Side-chain replacements in a minibinder against a hydrogenase maturation protease

The target is a hydrogenase maturation protease from Bacteroidota, or possibly one domain of it. The site is a largely nonpolar surface of helices and adjoining loops, approached by a 65-residue minibinder. All structures and binding effects described here are computed, and none has been measured.

Target sequence: MNEKKTLILGLGNDILTDDGIGPRLVHDLSRIFPSQDITFNTASCGGLEIMEYIKGYRKVIFIDAIRTMNGKPGDVYHFYPSDFTETSHLSNLHDISFLTALKMGNMLDLDLPSDLHIIAIEIVEDMEFNEEFTPLVRENYPKILEKVSSLVKQSLL

Starting binder sequence: SPKKKFKSKQAKVDAVFAIMSAADNGDFERFRRLYNKYEDYLSDDILDTLREYLYLAKLIHAMQQ

The binder's first helix meets target L48, M104, L108 and L110, while its third runs from target M107 past T100 to L93. Every replacement is made in the binder, and each variant is built on and compared with the working design, the best so far.

The first variant combines V13I and I60M. Binder V13 touches target L108 and L110, and binder I60 touches target L93 and H94. The predicted interaction keeps about the strength of the working design, which is retained. The methionine holds both partners and the new isoleucine only L110, so the extra reach seems to add nothing.

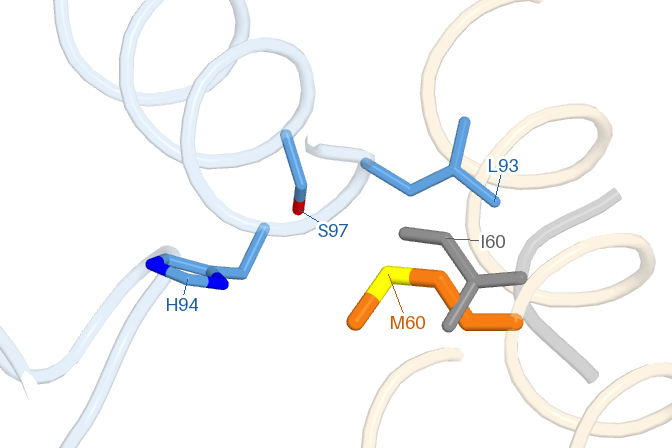
I60M beside target L93, H94 and S97, with the old side chain gray, the new one orange and target residues blue. These views use one predicted model apiece and draw its polar contacts as dashes; the text follows the consensus of the predictions, so the two can differ.

Next come D45E and L59M, where the aspartate grazes target M107 and the leucine rests on target L93. Computed binding is essentially unaltered, and neither is kept. The glutamate meets M107 more fully and the methionine still covers L93, as befits conservative changes.

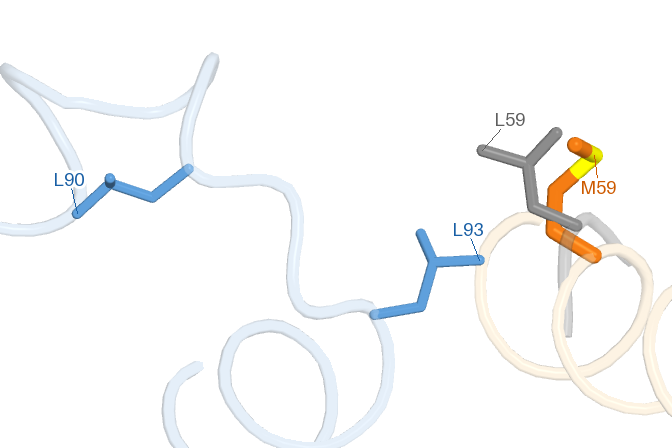
L59M with target L90 and L93.

K12F replaces a lysine lying against target L108, and I60A shortens the side chain on target L93 and H94. The binder is expected to grip about as tightly as before, so the working design stands. The phenylalanine keeps L108, whereas the alanine has no lasting partner, suggesting that the contacts of binder I60 are dispensable or compensated here.

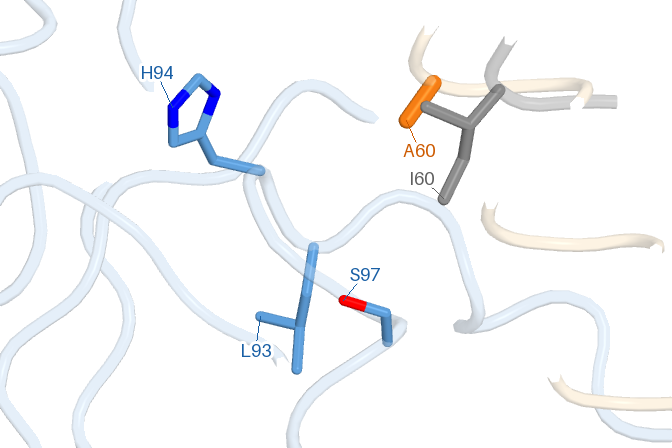
I60A with target L93, H94 and S97.

E52Q alters a glutamate that touches target T100 and forms a salt bridge with target K103, while Q64A removes a faint contact with target H94. The modelled interaction is about as strong, and both are set aside. The glutamine keeps T100 without the salt bridge, which therefore seems to contribute little.

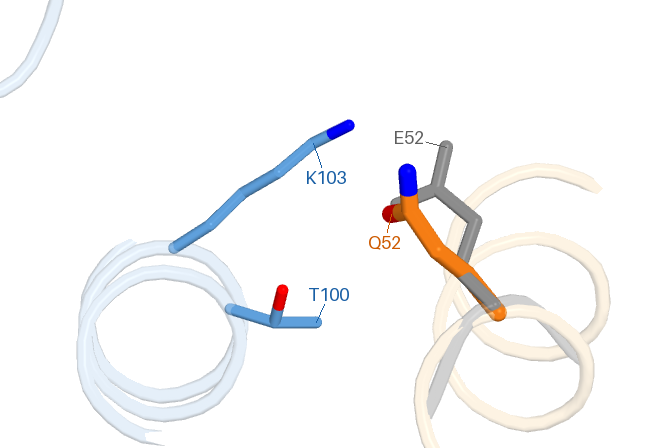
E52Q with target T100 and K103.

L56G removes a leucine resting on target I96, and M63R replaces a methionine that skims target L93. Binding is computed to be tighter, and this becomes the working design. The glycine scarcely reaches I96, but the arginine hydrogen-bonds to target H94 and lies against target M127. Binder D24 gains a hydrogen bond to the backbone of target L48, and binder T49 and Y53 reach target K103 and S97, respectively. Losing the leucine may let the helix settle differently, although the arginine could equally be responsible.

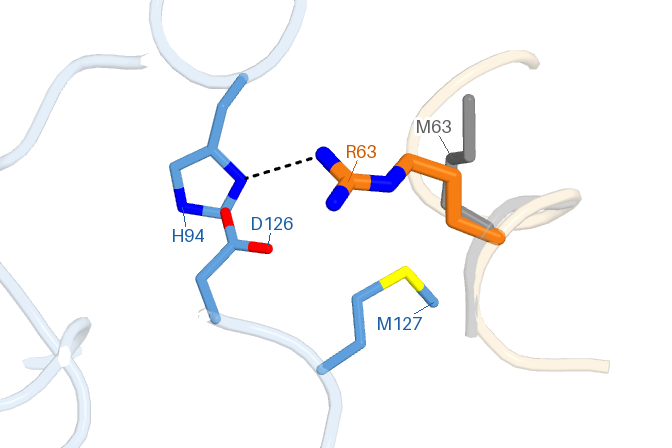
M63R with target H94, D126 and M127, the old binder laid onto the new pose.

E52L removes the salt bridge to target K103, and G56L restores leucine where glycine only brushes target I96. The predicted grip is looser, and the pair is dropped. The leucines meet target T100 and I96, but the contacts just gained by binder D24, T49 and Y53 disappear. Since the salt bridge seemed expendable earlier, bulk at binder position 56 is the likelier cause.

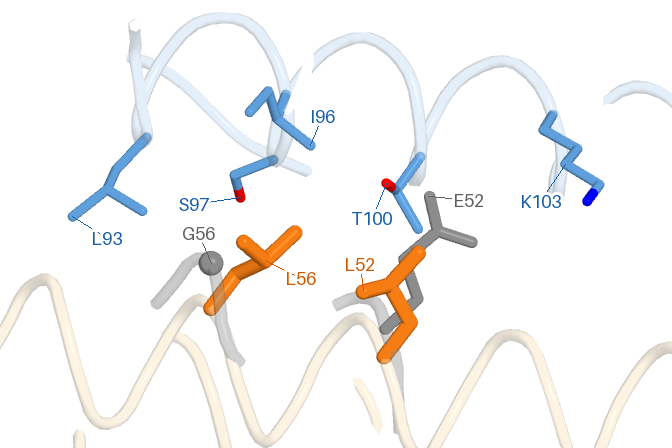
G56L and E52L with target L93, I96, S97, T100 and K103.

K9P replaces a lysine that touches target D109 and hydrogen-bonds to its backbone. It comes with M20T, at a methionine contacting target L48, A101 and M104. The predicted interaction gains strength, and both are carried forward. The proline has no stable contact and the threonine keeps only L48, while the hydrogen bond from binder D24 is lost. However, binder Y53 now reaches target L48, and binder F17 reaches target E52. A smaller residue at position 20 may make room for these rings.

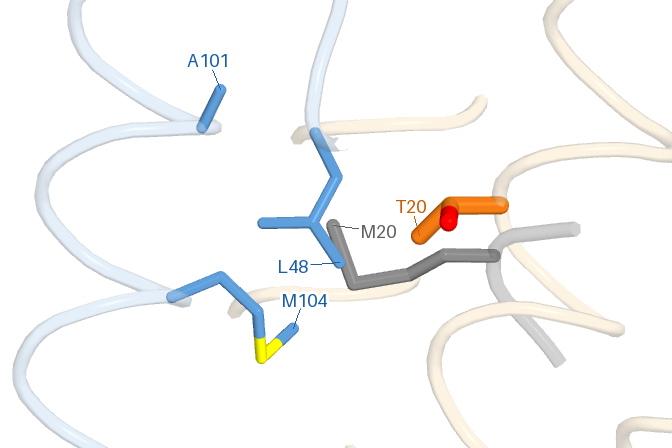
M20T with target L48, A101 and M104.

V16M lengthens a valine set against target M104 and L108. R63Q replaces the arginine, which in this working design lies on target L93, near the like charge of target R67. Computed binding is much weaker, and the variant is discarded. The methionine keeps both partners, but the glutamine only grazes target H89, and binder V13 and F17 lose target L110. The longer side chain may push the first helix away, though the arginine's removal may also count.

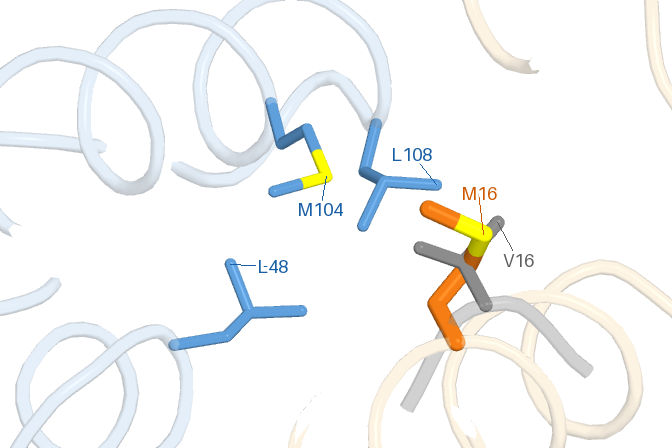
V16M with target L48, M104 and L108.

V16T changes the same valine on target M104 and L108, while E52F replaces the salt-bridge partner of target K103. The binder is expected to hold far more loosely, so neither is adopted. The threonine retains the valine's partners and the phenylalanine meets target I96 and T100, but binder I46 loses target M104. A hydroxyl among nonpolar groups could be costly, as could the bulky ring.

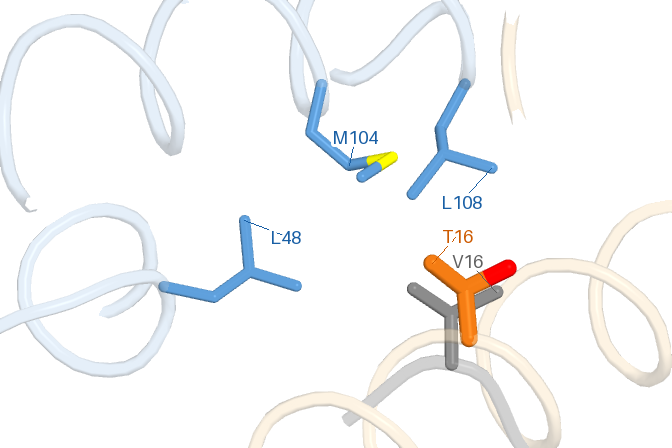
V16T with target L48, M104 and L108.

V16Y and T20I enlarge the valine on target M104 and L108 and the threonine on target L48. The modelled interaction loses much of its strength, and the working design stays. The binder cannot be placed reliably, so crowding between the first helix and the target is only a guess.

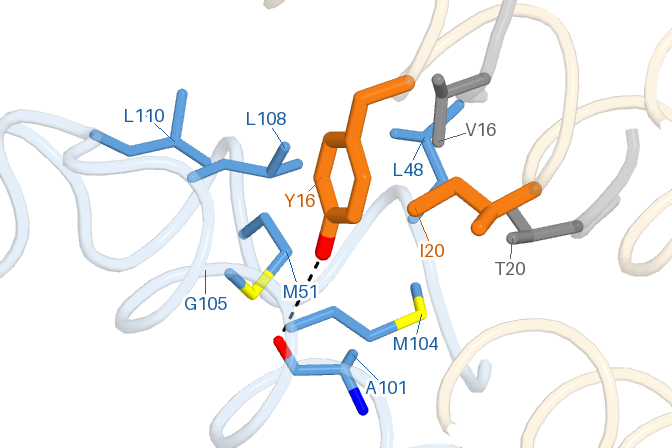
V16Y and T20I with target L48, M51, A101, M104, G105, L108 and L110.

K12E reverses a charge beside target L108, and R63V shortens the arginine on target L93. The computation gives weaker binding, and both are left behind. Each new residue keeps its partner, although binder I46 again loses target M104. Both changes remove positive charge, which could matter near the target's acidic residues, but the contacts do not establish this.

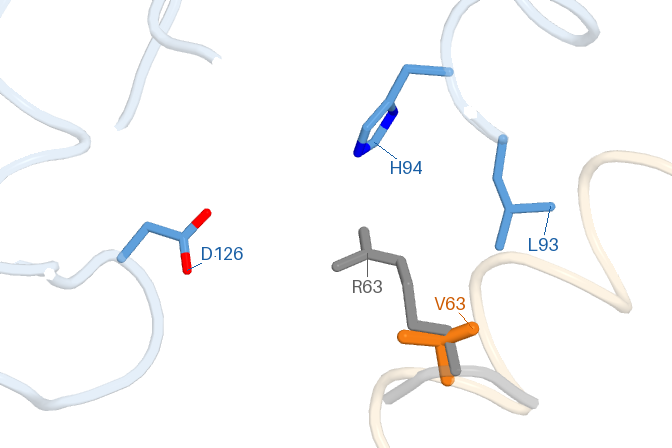
R63V with target L93, H94 and D126.

D45P replaces an aspartate now resting on target M107, and T49R a threonine nestled among target K103, M104 and M107. The predicted grip is far looser, and the pair is rejected. No trustworthy arrangement of the complex emerges. Proline may disturb the helix, and arginine would bring bulk and like charge toward K103.

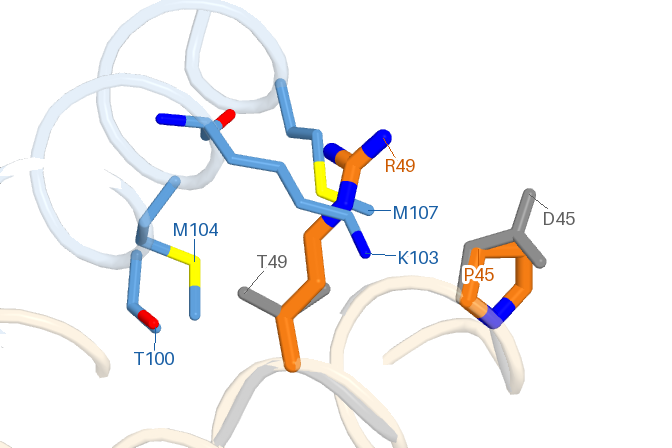
T49R and D45P with target T100, K103, M104 and M107, the variant laid onto the earlier design's pose.

F17W and Y53W enlarge two aromatic residues. The phenylalanine touches target L48, E52, L108 and L110. The tyrosine touches target G47, L48, T100 and A101 and hydrogen-bonds to the L48 backbone. The predicted interaction weakens greatly, and neither is retained. Binder W17 keeps only L48, while binder W53 keeps the tyrosine's neighbours without its hydrogen bond. Both sites appear to suit the original rings better.

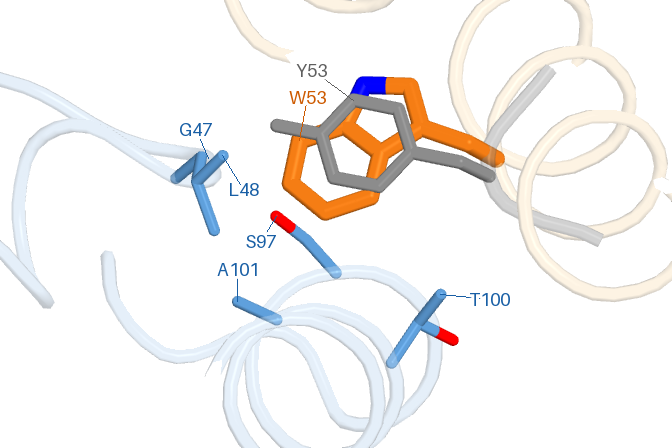
Y53W with target G47, L48, S97, T100 and A101.

T20M restores methionine where threonine touches target L48, and I60M replaces an isoleucine on target L93. Computed binding is weaker, leaving the working design unchanged. Binder M20 regains target A101 and M104, and binder M60 skims target H94, D95 and S97. Meanwhile binder F17 loses target E52, and binder Y53 no longer lies against target L48. Because I60M appeared harmless earlier, this points to crowding at position 20, without proving it.

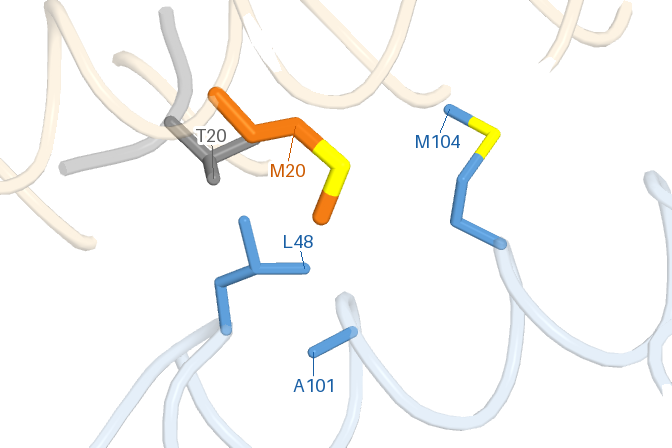
T20M with target L48, A101 and M104.

K12I and D45I put isoleucines in place of charged residues touching target L108 and M107, respectively. The binder is expected to grip much less tightly, and the variant is dropped. Its position is too uncertain for contacts to explain the result, but nonpolar partners alone are evidently a poor guide to replacement.

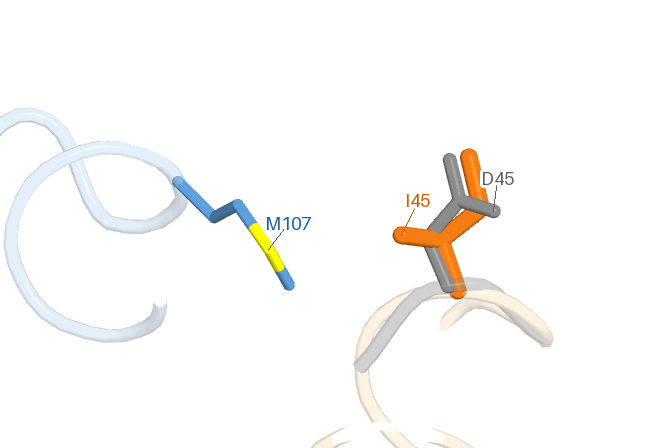
D45I with target M107.

F17N removes the ring spanning target L48, E52, L108 and L110, and R63A truncates the arginine on target L93. The modelled interaction is far weaker, and neither is kept. The asparagine only brushes target L48 and E49, the alanine has no steady partner, and binder Y53 loses its hold on target L48. A small polar group probably cannot cover this leucine patch, though the missing arginine may share the blame.

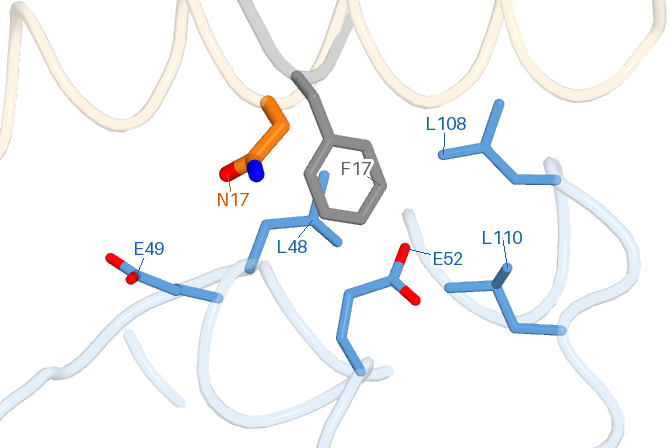
F17N with target L48, E49, E52, L108 and L110.

The best design overall carries K9P, M20T, L56G and M63R. It is predicted to bind better than the starting design, with a confidently modelled interface.

Final binder sequence: SPKKKFKSPQAKVDAVFAITSAADNGDFERFRRLYNKYEDYLSDDILDTLREYLYGAKLIHARQQ

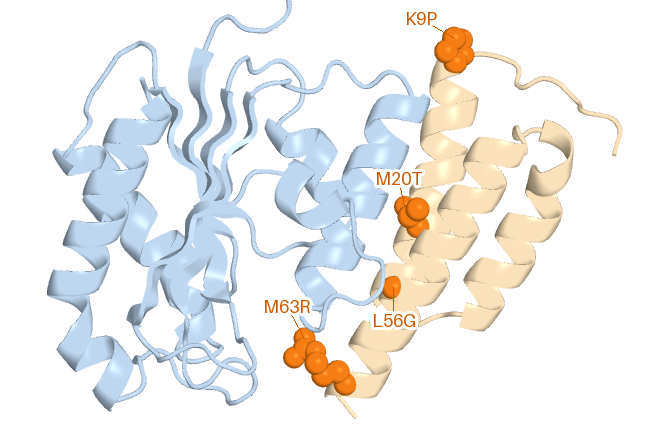
The final complex, with the target pale blue, the binder pale orange and side chains that differ from the start as orange spheres.

The predictions favor a close-fitting nonpolar core: binder V16 against target M104 and L108, binder F17 across target L48, L108 and L110, and binder I46, T49 and L50 around target M104. Binder Y53 adds a ring against target L48 and a hydrogen bond to its backbone. Small residues are favored at binder positions 20 and 56, as is arginine at 63, whose role remains unexplained since its hydrogen bond to target H94 does not persist. Binder positions 13, 59 and 60 appear to tolerate similar nonpolar residues.

Because all replacements came in pairs, these preferences are inferences. They argue against larger or more polar residues at binder positions 16 and 17, tryptophan at 53, proline at 45 with arginine at 49, and isoleucines at 12 and 45 together.